# Designing a minibinder against transcription elongation factor GreAB

The target is bacterial transcription elongation factor GreAB: MNKHTLLKAILAALQAELQTYVRAAKSARAEATDEQSRAENKYDTRGLEASYLAAGQARQVVELEAAIAAFEALPVRKFGPGEVIGLGALVELEQGGERMFYFIGPSAGGTEAKCGKQDVLVITPQSPLGGQLQGRKQGDWLNLTLGGKQRRAHVVAVG

Starting minibinder: MEEIIAYAYEEAKKIMKMEVLTKREELVKLEVTWYFKQAFFPEPKEEDLKKLIYYIKLFEKLR

Structure prediction before any mutation:
Amino acid sequence: MNKHTLLKAILAALQAELQTYVRAAKSARAEATDEQSRAENKYDTRGLEASYLAAGQARQVVELEAAIAAFEALPVRKFGPGEVIGLGALVELEQGGERMFYFIGPSAGGTEAKCGKQDVLVITPQSPLGGQLQGRKQGDWLNLTLGGKQRRAHVVAVG
Amino acid sequence: MEEIIAYAYEEAKKIMKMEVLTKREELVKLEVTWYFKQAFFPEPKEEDLKKLIYYIKLFEKLR
Repeated sequence: MNKHTLLKAILAALQAELQTYVRAAKSARAEATDEQSRAENKYDTRGLEASYLAAGQARQVVELEAAIAAFEALPVRKFGPGEVIGLGALVELEQGGERMFYFIGPSAGGTEAKCGKQDVLVITPQSPLGGQLQGRKQGDWLNLTLGGKQRRAHVVAVG
Repeated sequence: MEEIIAYAYEEAKKIMKMEVLTKREELVKLEVTWYFKQAFFPEPKEEDLKKLIYYIKLFEKLR
């Protein structure tokens, strides 16, 4: 898997997500303003709910813009089999007979990107999952916790 | 509680795959998607998990 191609795929996914949240924030703000400008009537809370959504989604746009900048600034490097996992590593895990690909990125954990036929999930070093992988290397076994469940995993490759 | 964590994880995944019919459903689905990513990569943070559950329930009300 080519890391330059992977980073392009991650950036493309982040840009698409950014545009989705930009549209959502504009729609929520328009709905909130319209409902709040009407004459006060009964205990209608829909304008207040739209206002909460608009504020949250505007914040999410700012966070996505920062994530894009961080990935644009990320130096591309390769990891060898004997190198320990860290920022910028592409990690292949085997969990229950399935292969999972993780990229250790500077932010935007939970972002999925397709690179070729493979789905790659972005995680961060500061997260507990990223922390469980930090310092490991190809050939290591570990217990990962996700969604409240612990699963045994094998580090098949680090790149 | 592990049961609540597992509930939130599975329900969020279902919602993220659903087609939505209204703009309000779409906006709330986006919040579910956001807080799913904050809560579960890797372990849930209590605050983010609470927000995720809130938006899951709000989405269910809109349906």

Every structure and binding effect described here comes from computational prediction, with nothing measured by experiment.

## Along the target's helices and beyond

The R24L/E31Y mutant is predicted to bind worse than the parent sequence, which for now is the starting design. On the parent's second helix, R24 forms salt bridges with target E31 and E35, while the binder's own E31 lies against target L53 and Q57 and hydrogen-bonds to Q57 and Q60. Leucine cannot form salt bridges, and tyrosine is much bulkier than glutamate. The mutant cannot be placed reliably on the target, and either mutation could be responsible.

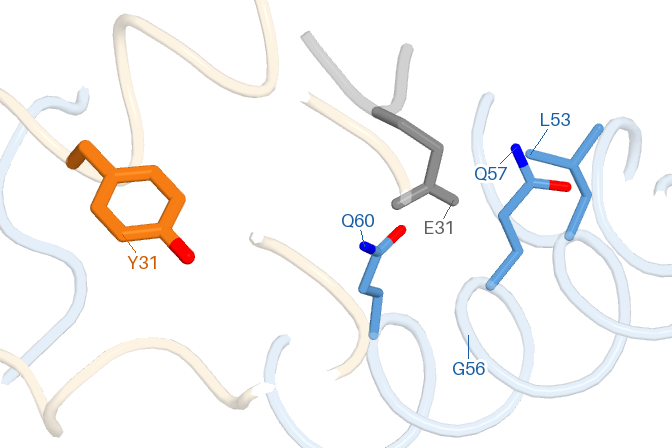
E31Y overlaid on the parent's pose near target L53, Q57 and Q60, with the old side chain gray, the new one orange and target residues blue. Only one of the repeated predictions is pictured each time, with dashes for its possible hydrogen bonds; a bond that most other predictions lack is treated as absent in the text.

P44G is predicted to be tolerated, with no real change in binding. Neither proline nor glycine at this binder loop position keeps a steady contact with the target. The parent sequence stays as it is.

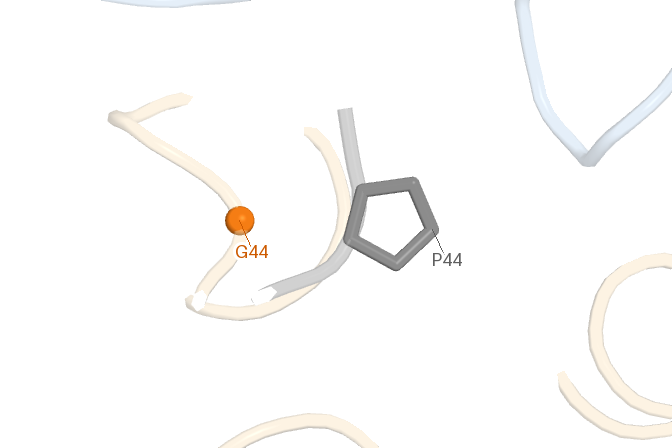
P44G, with the parent overlaid on the mutant's pose and no target residue near enough to draw.

Y55H, on the binder's third helix, is predicted to be damaging. Y55 rests against target L53, and with histidine there the model finds no dependable binding position. A smaller, more polar ring probably covers that leucine less well.

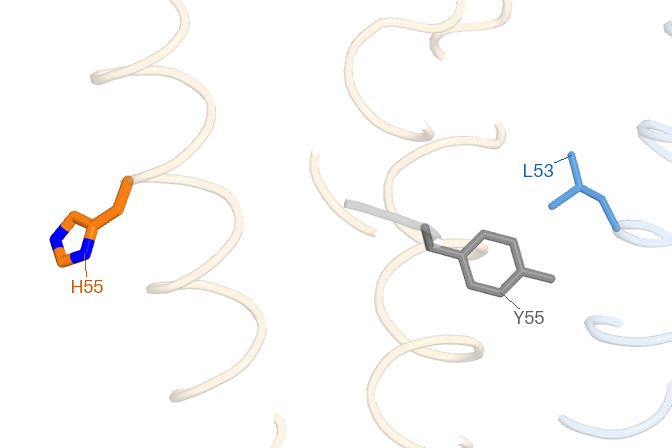
Y55H overlaid on the parent's pose beside target L53.

The K37A/F41A mutant is predicted to bind worse. Binder K37 forms a salt bridge with target E17 and touches G110, while F41 nestles against target G109, G110, L121 and L146. Glycines leave backbone exposed for a flat ring to lie on, and leucines offer it hydrophobic neighbors. The alanines remove both the charge and the ring, and the mutant's placement becomes uncertain.

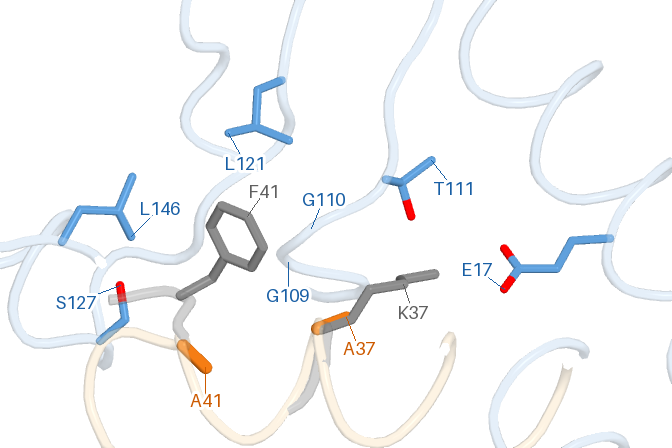
K37A/F41A overlaid on the parent's pose near target E17, G109, G110, L121 and L146.

V28W is predicted to leave binding about the same. Tryptophan meets target L53 just as valine does, while nearby contacts shift: binder R24 trades target E35 for E49, and binder L27 gains L53 but loses its backbone hydrogen bond to Q57. The second helix appears to have room for bulk here without profiting from it, and V28 stays.

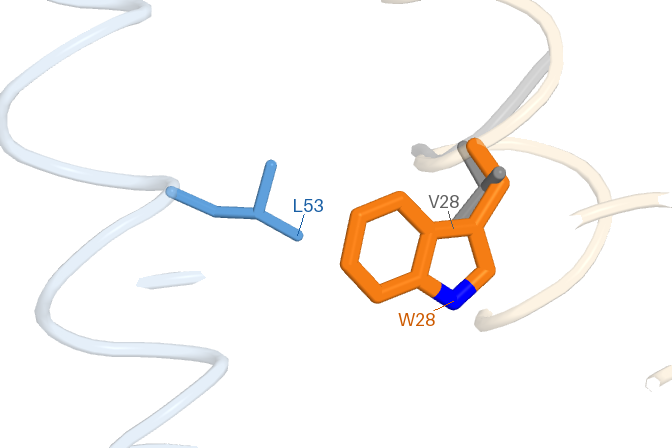
V28W beside target L53.

E31S is also predicted to be tolerated. The short serine only grazes target L53 and Q57 and loses the hydrogen bonds to Q57 and Q60, while binder R24 again switches from target E35 to E49. Glutamate's bonds thus seem to bring little net gain, perhaps because partly burying its charge has a cost. The parent keeps E31.

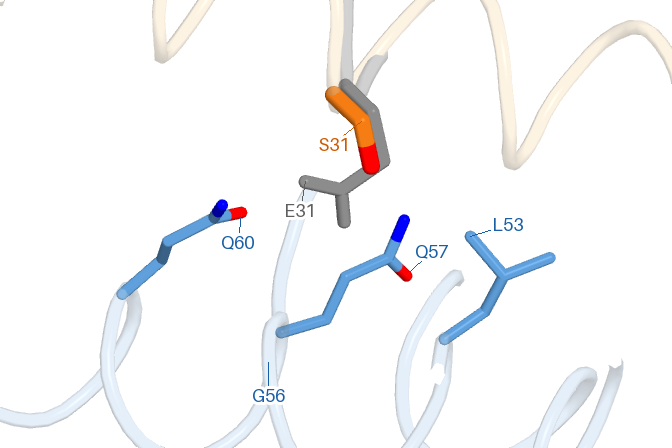
E31S near target L53, Q57 and Q60.

For A6L, on the binder's first helix, predicted binding is essentially unchanged. Alanine just brushes target G147, whereas leucine reaches K149, and binder R24 adds a salt bridge to target E49. Contact with a flexible lysine may be worth little, and the mutation is not kept.

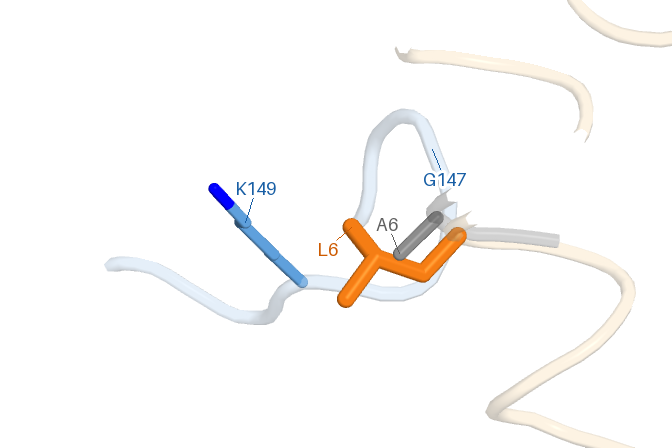
A6L near target G147 and K149.

E31I/F41A is predicted to be damaging. Isoleucine cannot hydrogen-bond to target Q57 and Q60, alanine strips the ring away from target L121 and L146, and no reliable complex emerges. Since serine is tolerated at binder position 31, losing F41 is the likelier cause, although a branched isoleucine could bring problems of its own.

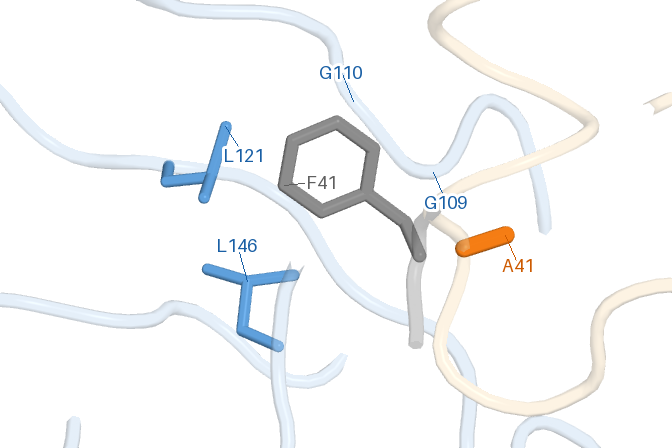
The F41A mutation of E31I/F41A, overlaid on the parent's pose near target G109, G110, L121 and L146.

## The surface around target L53 and Q57

The R24F/L27N mutant is predicted to bind better. Binder position 24 gives up its salt bridges, and its new ring spreads across target R46, E49, A50 and L53. Even charged residues have hydrocarbon stems that can support an aromatic ring. At binder position 27, leucine's contacts with target A24, A28 and Q57 give way to an asparagine that touches A24 and hydrogen-bonds to its backbone. Either mutation could supply the gain, and both enter the new parent sequence.

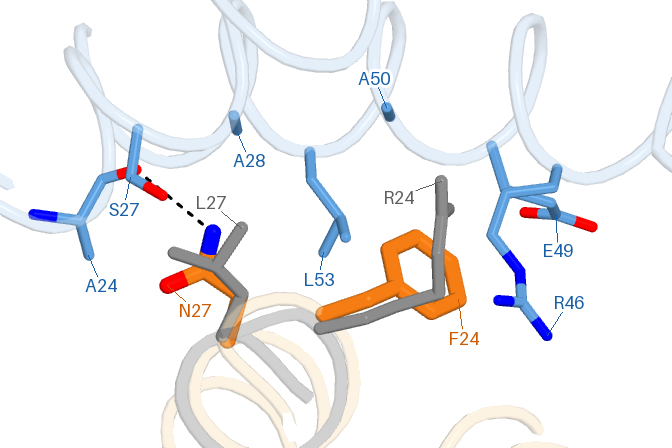
R24F/L27N among target A24, A28, R46, E49, A50 and L53.

E31Q is predicted to be advantageous. Glutamine keeps glutamate's contacts with target L53 and Q57 and its hydrogen bonds to Q57 and Q60. Nearby, binder N27 eases away from target A24 to touch L53 and hydrogen-bond to Q57. A plausible reading is that glutamine sheds the charge, as serine does, while preserving the reach that serine lacks. Q31 joins the parent sequence.

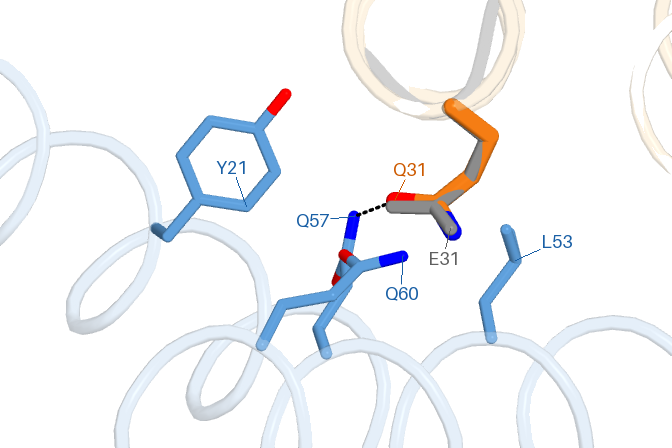
E31Q near target Y21, L53, Q57 and Q60.

## The binder's second helix and the following loop

The K37N/P44L mutant is predicted to bind much worse. Asparagine still touches target G110, but the salt bridge to E17 is gone. Binder P44, which in this parent rests on target P128, becomes a leucine with no lasting contact. The earlier tolerance of P44G points toward the lost salt bridge, though that involves a different parent and a different replacement.

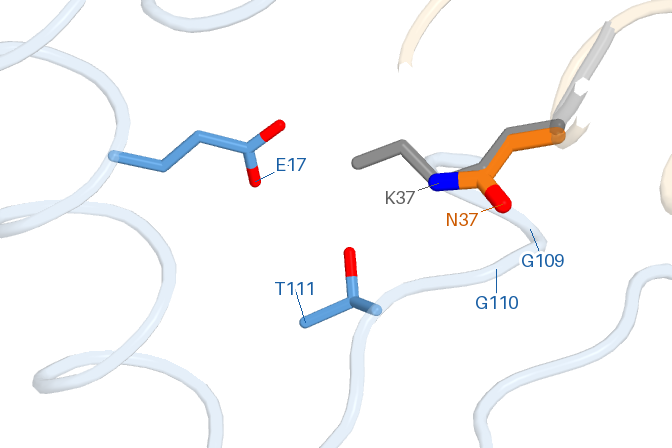
K37N near target E17, G109 and G110.

Y35W/F40W is predicted to be severely damaging. Binder position 35 only skims target Q60 with either ring, while W40 makes glancing contact with target L146 and G147 where F40 sits firmly on G147. Binder N27 and Q31 also lose their hydrogen bonds to target Q57. The larger rings may nudge the whole helix out of place, but their effects cannot be separated.

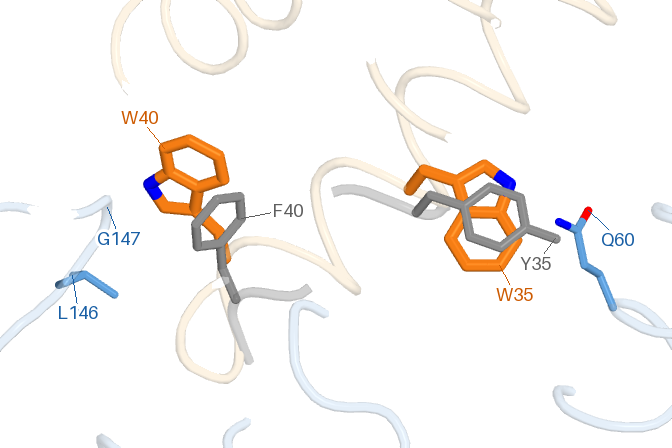
Y35W/F40W near target Q60, L146 and G147.

K37L/F41N is predicted to bind far worse. Leucine cannot pair with target E17, and asparagine offers a small polar group to the patch around target L121 and L146 that F41 covers. The model cannot settle on a bound arrangement. Every mutant that replaces binder K37 or F41 fares poorly, although neither residue is changed alone.

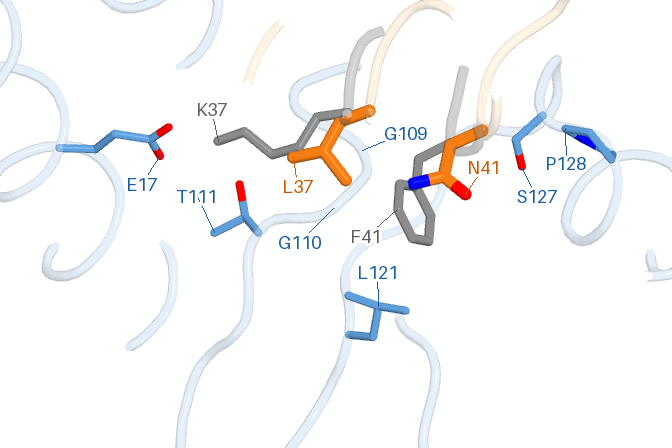
K37L/F41N overlaid on the parent's pose near target E17, G109, G110 and L121.

For L30Q/E43N, a large loss of binding is predicted. Binder L30 lies against target T20 and Y21. Glutamine keeps the Y21 contact and hydrogen-bonds to the T20 backbone, but binder N27 and Q31 lose their bonds to target Q57. Binder position 43 touches target Q126 both before and after. The new hydrogen bond may be a poor trade for leucine's hydrophobic fit, though losing the loop's charge could also matter.

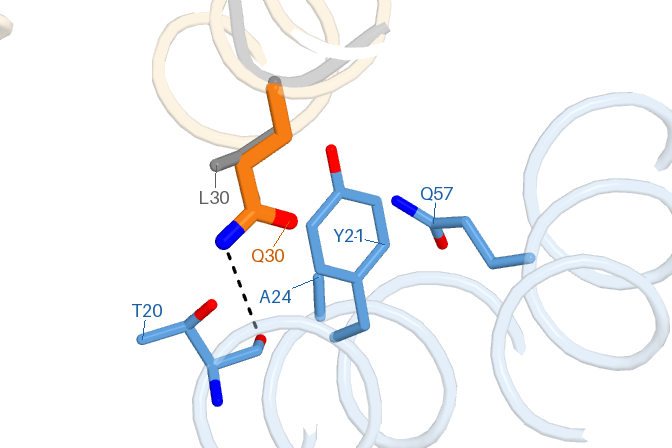
L30Q near target T20, Y21, A24 and Q57.

Q31H/E43H is predicted to be strongly damaging. Binder H31 still lies against target L53 and Q57 but hydrogen-bonds to neither Q57 nor Q60, and binder N27 lets go of L53 and Q57. In the loop, H43 only brushes target Q126 and S127. A rigid ring may disrupt the polar network around Q57, but this mutant also shares the loss of E43 with the previous one, so the cause remains open.

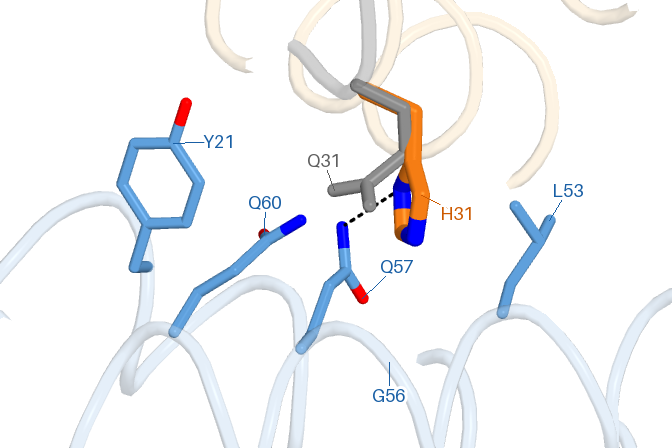
Q31H near target Y21, L53, Q57 and Q60.

P42G is predicted to bind much better. Binder P42 makes only faint contact with target T124, Q126, S127 and P128, whereas glycine forms a backbone hydrogen bond to T124. Binder F41 loses its backbone bond to target S127, but F40 gains contact with target L146, I5 with G147 and N27 with A24. Unlike proline, glycine has a backbone NH and great freedom to bend, which probably lets the loop settle against the target. The mutation is kept.

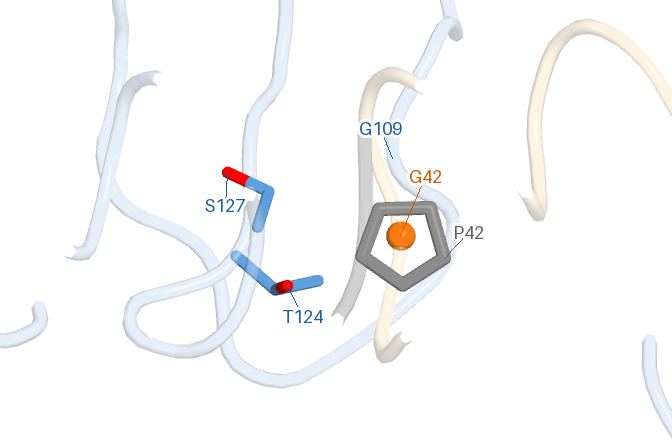
P42G near target G109, T124 and S127.

## The whole interface

The best design carries R24F/L27N/E31Q/P42G and is predicted to bind far better than the starting design, with a confidently modelled interface.

Final minibinder: MEEIIAYAYEEAKKIMKMEVLTKFEENVKLQVTWYFKQAFFGEPKEEDLKKLIYYIKLFEKLR

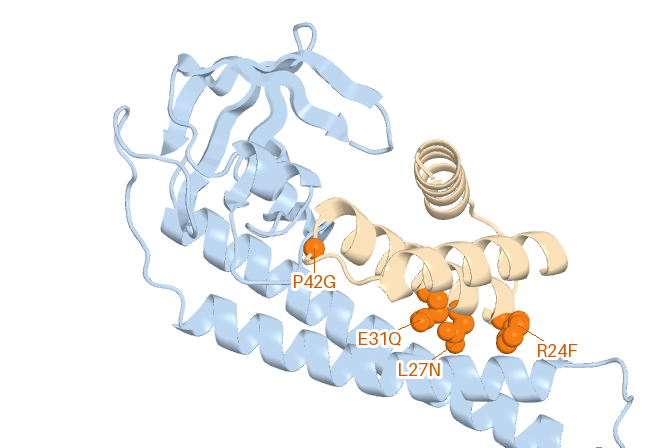
The final complex, with the target pale blue, the binder pale orange and the side chains that differ from the start as orange spheres.

On the target's helices, the predictions favor hydrophobic cover combined with neutral hydrogen bonding. Binder F24 and Y55 flank target L53, and binder L30 lies against target T20 and Y21. Binder N27 and Q31 hydrogen-bond to target Q57, with Q31 also reaching Q60. Support for F24 and N27 applies only to the pair. Binder W34 spans target Y21, Q60, E63 and L64, but is never varied.

Further along, the predictions favor a positive charge at binder position 37 opposite target E17, and phenylalanine at 41 against target G109, G110, L121, I123, L129 and L146. Glycine at binder position 42 suits the close backbone approach to target T124.

Extra bulk at binder positions 6 and 28 brings no predicted benefit. The predictions argue against histidine at 55 and proline at 42. Less certainly, since the evidence comes from paired mutations, they also disfavor replacing K37, F41 or E43, making position 30 polar, enlarging the rings at 35 and 40, or putting a ring or branched side chain at 31.